User: What surface does this nanobody cover on its target, small ribosomal subunit protein bS20 from Chlamydiota?

Target: MAEKEAKKKEKRSTAFKRDLQNRKKRADNRVFKSRVRTAIRRFEEVVAKNEQESVAETLSVVYALMDKGVKKGLYKLNMASRTKSRLAAKAARAK

Starting nanobody: DVQLQASGGGSVQAGGSLRLSCVASQNISDDDLVGWYRQVPGSQRERVALIWVGVEELAGSVEGRFTISRDNAKNSIYLQMNNLKPEDSAVYYCRANIKSIYWGQGTQVTVSS

Structure prediction before any mutation:
């Protein structure tokens, strides 16, 4: 009786720990994606203002974020490459 | 306007360590792009490290030896420099890109062989 109860409680605790880990991973991914959006938005703002040094800095960080997103399994390589190319073209047009 | 005060430079032997500090006169947040640049006389100012939106980017020549960090409660940005080499000798400038670009006054780092 006690051994079956302990096993039952251990199994429920393990399922609870997995649920907490899944919620934390989802929250971490939302934070990461929010940071990517912020970086791209800032890049587009500095491009519109034609601030050349800021364009280079913000683009560099966006590239690093895209690469990190691929490493984390959040972005496919082809999607990250297309995003980088699209933003690089915006930087080139702004001069 | 934002004022940036850099400190922590000095003279060290090769293989030594230094920690540079930069204090901003107003609040900075993770959404503000901040970093360190360095300049040797006669050369262009080169980017050493950036930190923005929780991501650190280090120049290849200092990767693995330098670490950039920030303490937003103290409005401070740090550059921990380990295993220093003579080629790391330069004036180090902190830079913040908040809504405008602000530079610190620089702090000299000299590494003797």
């Amino acid at each position: 009786m006690a051994e079956k109860e302990a096993k039952k409680k251990e199994k429920r605790s393990t399922a609870f720990k997995r649920d907490l880990q899944n919620r934390k991973k989802r929250a971490d991914n939302r934070v990461f994606k929010s940071r990517v959006r912020t970086a791209i938005r800032r890049f587009e703002e500095v491009v519109a203002k034609n601030e050349q040094e800021s364009v280079a800095e913000t683009l560099s960080v966006v590239y690093a974020l895209m690469d990190k997103g691929v490493k984390k399994g959040l972005y496919k390589l082809n999607m990250a490459s297309r995003t980088k190319s699209r933003l690089a073209a915006k930087a080139a047009r702004a001069k | 306007d934002v004022q940036l005060q850099a400190s922590g430079g000095g003279s060290v032997q090769a293989g030594g360590s230094l920690r540079l500090s930069c204090v901003a006169s107003q609040n900075i947040s993770d959404d503000d792009l901040v970093g360190w640049y360095r300049q040797v006389p006669g050369s262009q100012r080169e980017r050493v490290a950036l930190i923005w939106v929780g991501v650190e980017e280090l120049a290849g020549s200092v990767e693995g030896r330098f670490t950039i960090s920030r303490d937003n409660a103290k409005n401070s940005i740090y550059l921990q420099m380990n295993n220093l080499k003579p080629e790391d000798s330069a004036v180090y400038y902190c830079r913040a890109n908040i809504k405008s670009i602000y530079w610190g006054q620089g702090t000299q780092v000299t590494v003797s062989s």

Advisor: A mostly helical patch of charged, polar and nonpolar side chains, between the target's Arg35 and Leu65. Numbering runs sequentially along each chain, without an antibody scheme. All structures and binding outcomes here are predictions from modelled interfaces, not measurements.

User: What does K99E do in the nanobody's CDR3?

Advisor: It is expected to hurt. Neither version docks reliably, so the comparison is uncertain and no contact explains it. The starting design remains the parent sequence.

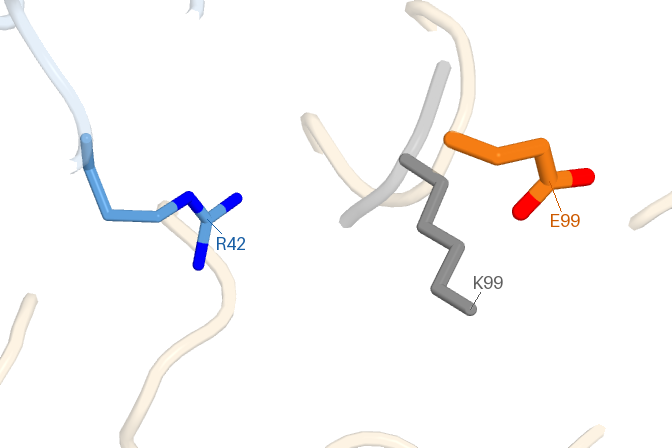
K99E near target Arg42, with the old side chain gray, the new one orange and target residues blue. Only one of the repeated predictions is pictured each time, with dashes for its possible hydrogen bonds; a bond that most other predictions lack is treated as absent in the text.

User: And E57L, in CDR2?

Advisor: The modelled interface improves. A credible pose emerges, with the binder's Leu57 against target Val61 and Ala64, nonpolar neighbours that probably suit leucine better than a charged glutamate. The mutation joins the parent sequence.

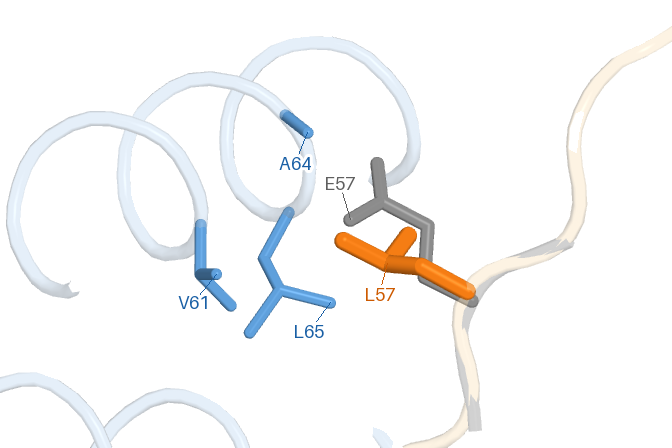
E57L with target Val61, Ala64 and Leu65, the old binder overlaid on the new pose.

User: What about L50Y, also in CDR2?

Advisor: Predicted binding is stronger, and the mutation is kept. Leucine only grazes target Glu57 and Val61, whereas tyrosine rests against Glu57 and hydrogen-bonds to its backbone. The pose also shifts: binder Asp30 and Arg47 gain salt bridges to target Arg35 and Glu57, while binder Asp31 and Val53 leave target Arg42 and Ala39. The benefit may therefore extend beyond tyrosine's own contacts.

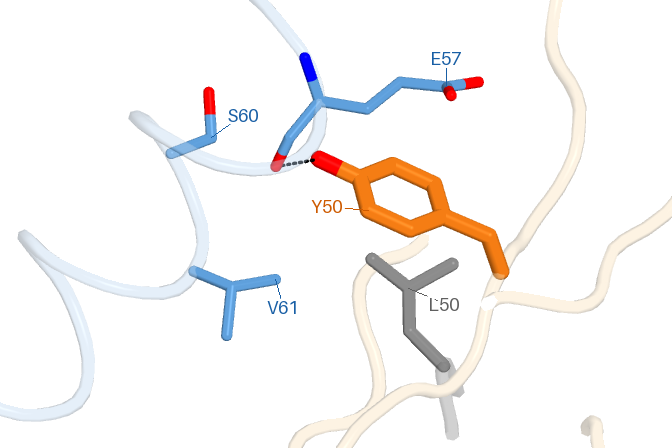
L50Y with target Glu57, Ser60 and Val61.

User: How does Y50K compare?

Advisor: It underperforms in silico. Lysine forms a salt bridge with target Glu57 but gives up tyrosine's packing and backbone hydrogen bond, while binder Leu57 trades target Ser60 for Ala64. The charge pair apparently cannot replace the ring's fit.

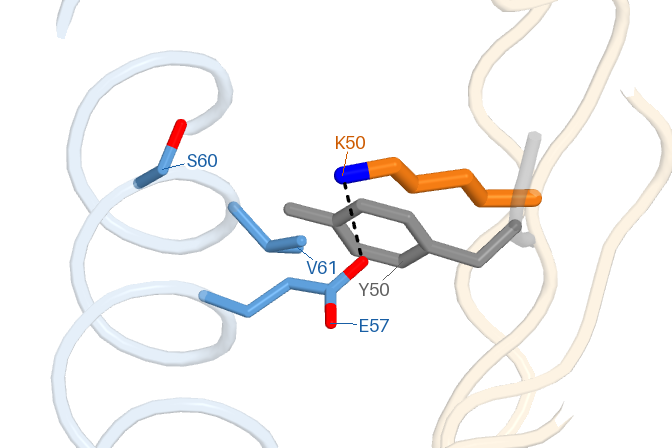
Y50K with target Glu57, Ser60 and Val61.

User: What happens with D30N in CDR1?

Advisor: The modelled interaction gets weaker. Binder Asp30 pairs with target Arg35, whereas neutral asparagine finds no lasting partner. Their shapes are similar, so the charge probably matters in this pose.

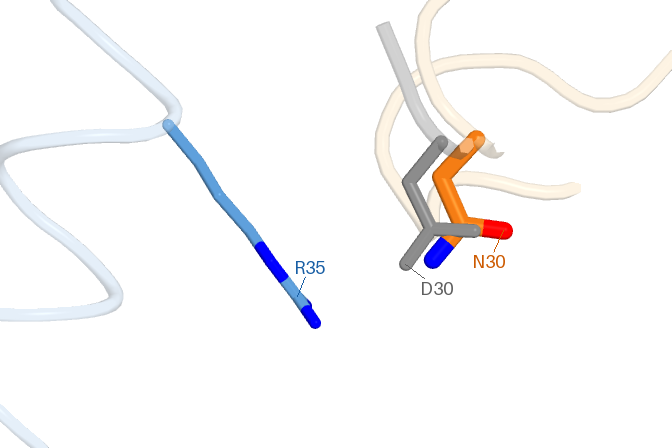
D30N with target Arg35.

User: And N97L in CDR3?

Advisor: Predicted binding is essentially unchanged, so Asn97 stays. Asparagine hydrogen-bonds to target Arg42, and leucine still does through its backbone, which may explain the tolerance. Binder Tyr50 also picks up contact with target Val61.

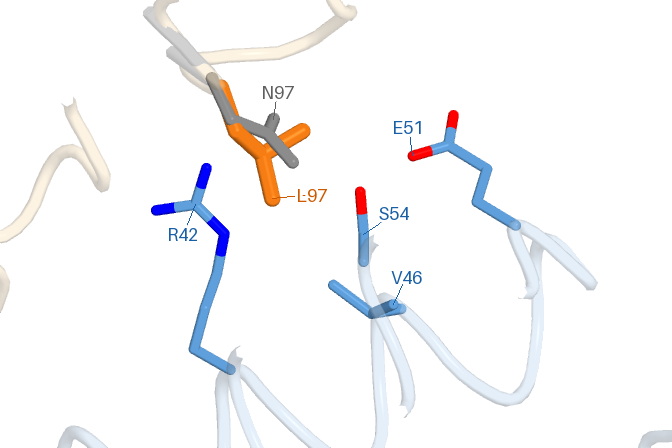
N97L with target Arg42, Val46, Glu51 and Ser54.

User: What does G54D do in CDR2?

Advisor: The modelled interface deteriorates. Glycine only brushes target Arg35, while aspartate lies against it and forms a salt bridge, so the contacts don't explain the decline. Perhaps the loop needs glycine's flexibility.

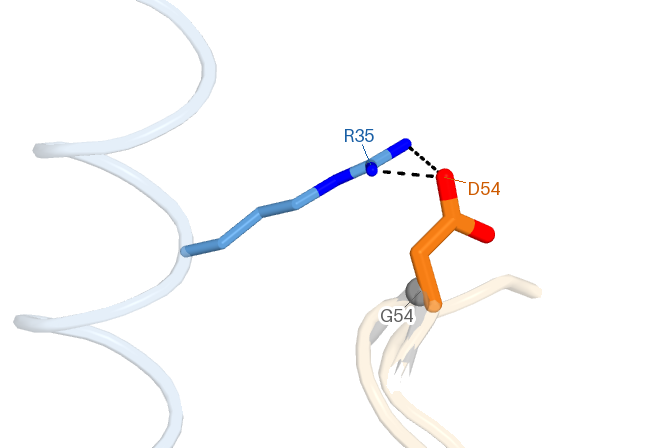
G54D with target Arg35.

User: How about W52R, in the same loop?

Advisor: This mutant underperforms badly in silico. Binder Trp52 sits against target Ala39, Arg42, Thr58 and Val61, but with arginine no dependable pose remains. A positive charge probably fits poorly in this partly nonpolar spot beside target Arg42.

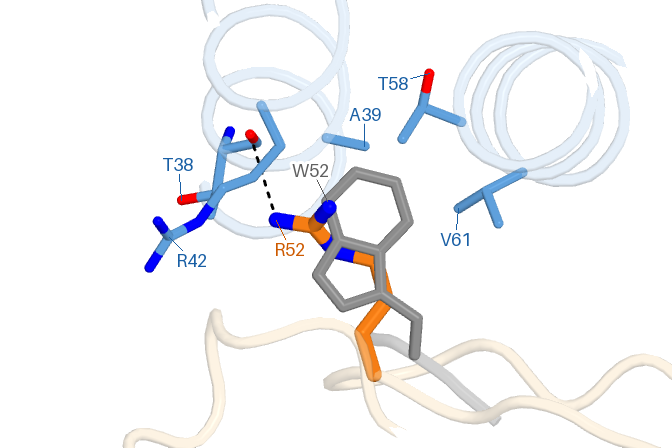
W52R with target Thr38, Ala39, Arg42, Thr58 and Val61.

User: And Y50W?

Advisor: Predicted binding is much weaker. Tyrosine's packing and hydrogen bond at target Glu57 give way to an uncertain placement of the whole binder. Tryptophan is bulkier and lacks the hydroxyl, so being aromatic seems insufficient.

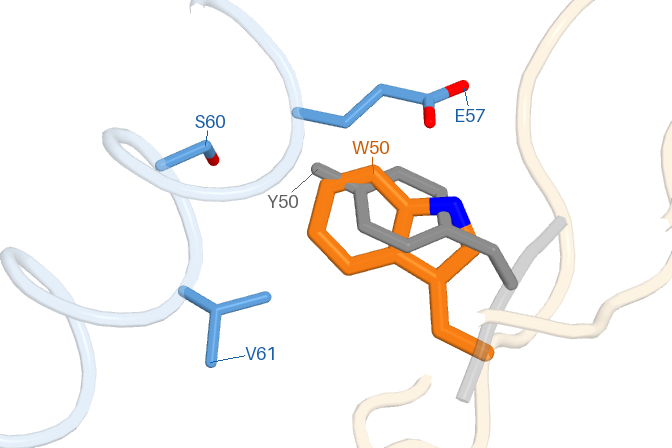
Y50W with target Glu57, Ser60 and Val61.

User: What about L57Y?

Advisor: It is expected to hurt substantially. In the parent sequence, binder Leu57 nestles against target Ser60 and Val61; the mutant has no reliable docking. Given the earlier glutamate, this position seems to prefer a nonpolar side chain of moderate size.

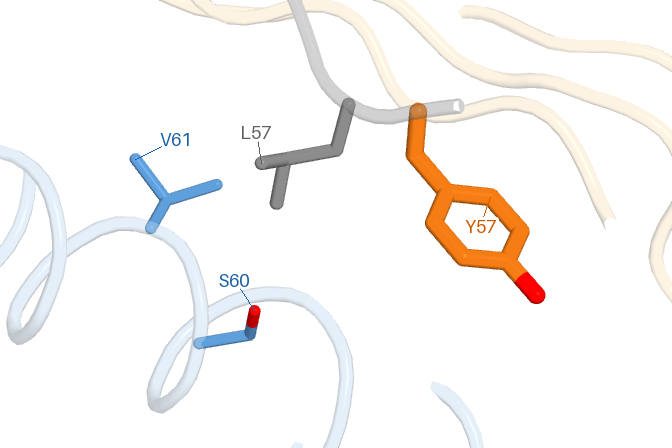
L57Y with target Ser60 and Val61.

User: How does I98P fare in CDR3?

Advisor: The modelled interaction weakens. Isoleucine's light touch on target Arg42 disappears, and binder Arg47 loses its packing against target Glu57. Proline restricts the backbone and removes its amide hydrogen, which may disturb the loop.

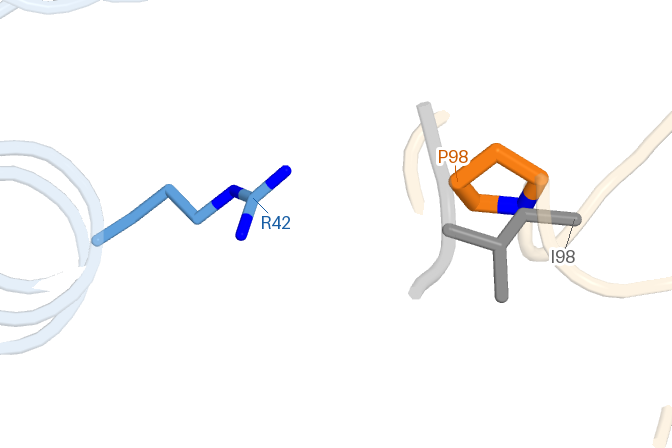
I98P with target Arg42.

User: And L33D in CDR1?

Advisor: The modelled interface deteriorates. Leucine lies against target Glu57; aspartate bridges to target Arg42 but brings its negative charge close to that glutamate. Binder Tyr50 loses its hydrogen bond, although it and binder Trp52 gain contacts with target Val61 and Thr38, respectively. Repulsion plausibly outweighs the gains.

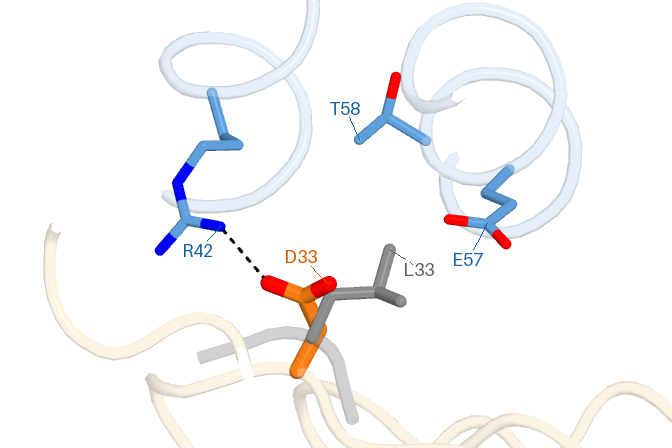
L33D with target Arg42, Glu57 and Thr58.

User: What does R95Y do, at the base of CDR3?

Advisor: Predicted binding becomes far weaker. Binder Arg95 forms a salt bridge with target Glu57, and with tyrosine the complex has no trustworthy pose. A large neutral ring may be ill-suited to this acidic patch.

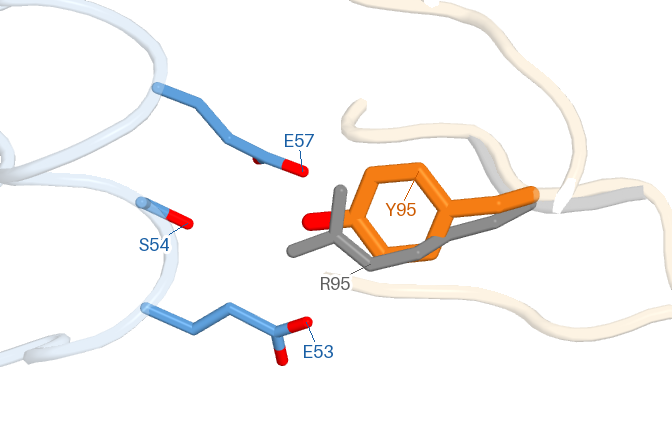
R95Y with target Glu53, Ser54 and Glu57, the mutant overlaid on the parent sequence's pose.

User: And R95E?

Advisor: It too underperforms sharply in silico, with no convincing pose. Glutamate would replace the attraction to target Glu57 with repulsion, a likely cause.

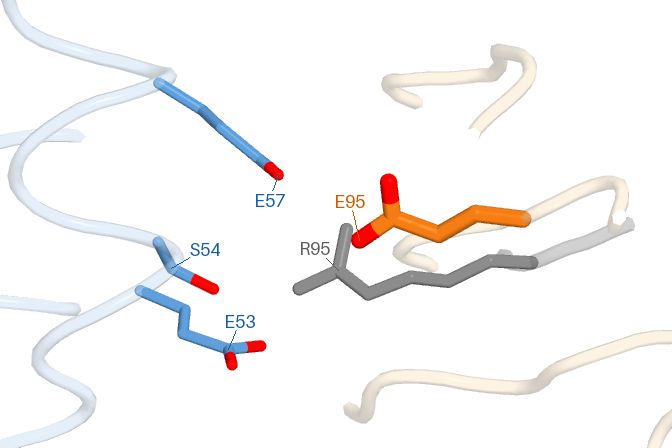
R95E with target Glu53, Ser54 and Glu57.

User: What happens with W52L in CDR2?

Advisor: The modelled interaction gets much stronger, and this mutant becomes the parent sequence. Leucine touches the same target residues as tryptophan: Ala39, Arg42, Thr58 and Val61. Binder Asp32 gains a salt bridge to target Arg42, while binder Leu33 and Tyr50 reach target Ser54 and Val61. Binder Asp30's salt bridge and Tyr50's hydrogen bond are lost, so neither is indispensable. A smaller side chain that stays nonpolar, unlike arginine, may let the surrounding loops settle better.

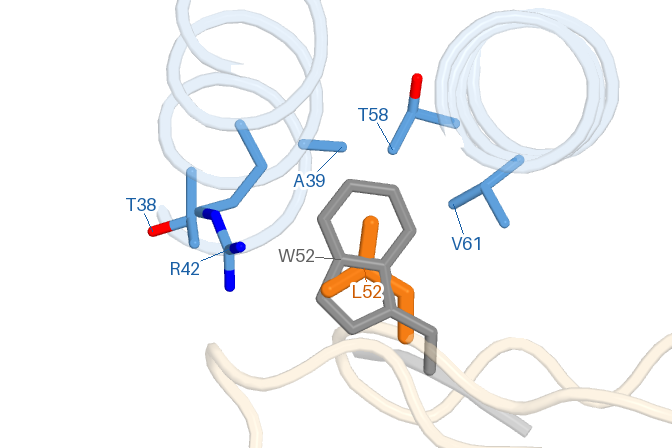
W52L with target Thr38, Ala39, Arg42, Thr58 and Val61.

User: How does R95H compare with that?

Advisor: The modelled interface holds about level, and the mutation is not adopted. Arginine now hydrogen-bonds to target Ser54 as well as bridging to Glu57, while histidine only skims both. New contact between binder Tyr37 and target Glu53 may compensate. Evidently the salt bridge is dispensable in this parent sequence.

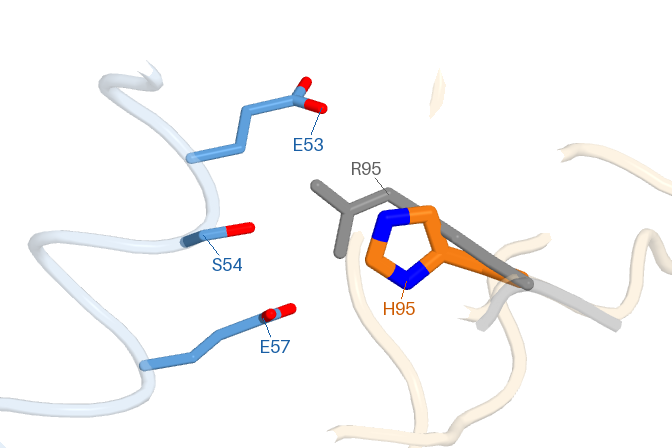
R95H with target Glu53, Ser54 and Glu57.

User: And R95K?

Advisor: It performs about equally in silico, so Arg95 stays. Lysine loses the hydrogen bond to target Ser54 but bridges to both Glu53 and Glu57, and binder Tyr37 again meets target Glu53. One set of polar contacts seems to substitute for another.

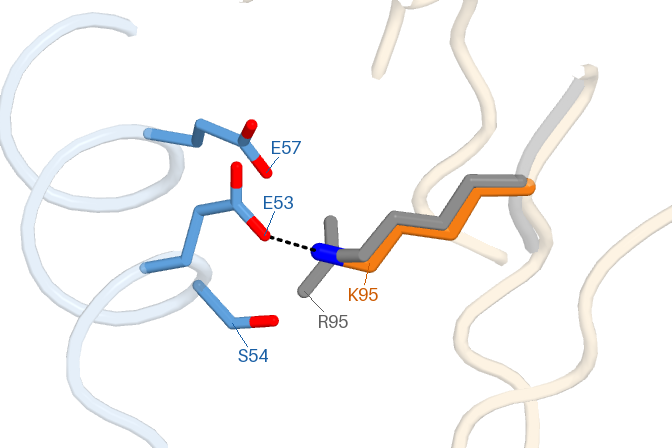
R95K with target Glu53, Ser54 and Glu57.

User: Which design comes out best overall, and what does this target want from a binder?

Advisor: The best carries E57L, L50Y and W52L. Its predicted binding is far stronger than the starting design's, and its interface is modelled with confidence.

Final nanobody: DVQLQASGGGSVQAGGSLRLSCVASQNISDDDLVGWYRQVPGSQRERVAYILVGVELLAGSVEGRFTISRDNAKNSIYLQMNNLKPEDSAVYYCRANIKSIYWGQGTQVTVSS

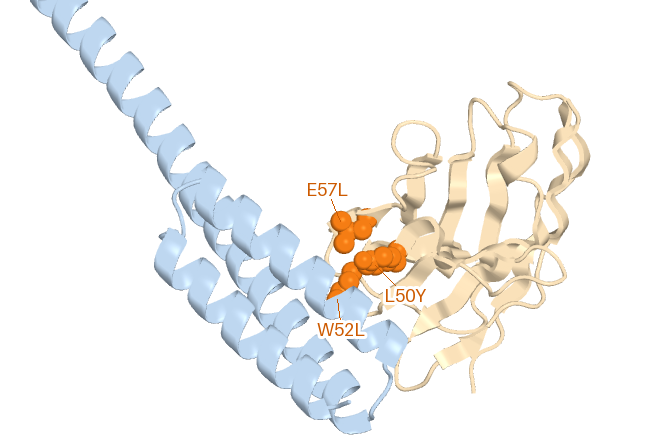
The final complex, with the target pale blue, the binder pale orange and side chains that differ from the start as orange spheres.

The predictions favor a compact nonpolar CDR2 surface around target Val61: leucine at binder positions 52 and 57, and tyrosine at 50, spanning target Glu57 and Val61. Binder Val55 extends this patch to target Leu65, though no mutant tests it.

Polar contacts surround that core. Binder Asp31 and Asp32 pair with target Arg41 and Arg42, while binder Tyr37, Arg47 and Arg95 engage target Glu57. Binder position 95 accepts arginine, lysine or histidine in the final background. Position 97 tolerates leucine in an earlier one, where Asp30, Leu33, Gly54 and Ile98 each outperform the single alternative tried.

The predictions argue against negative charge near target Glu57, from binder position 33 or 95. They also disfavor tryptophan at binder positions 50 and 52, tyrosine at 57 and 95, arginine at 52 and proline at 98. An added salt bridge is not enough by itself: Y50K, G54D and L33D each make one, yet all weaken predicted binding.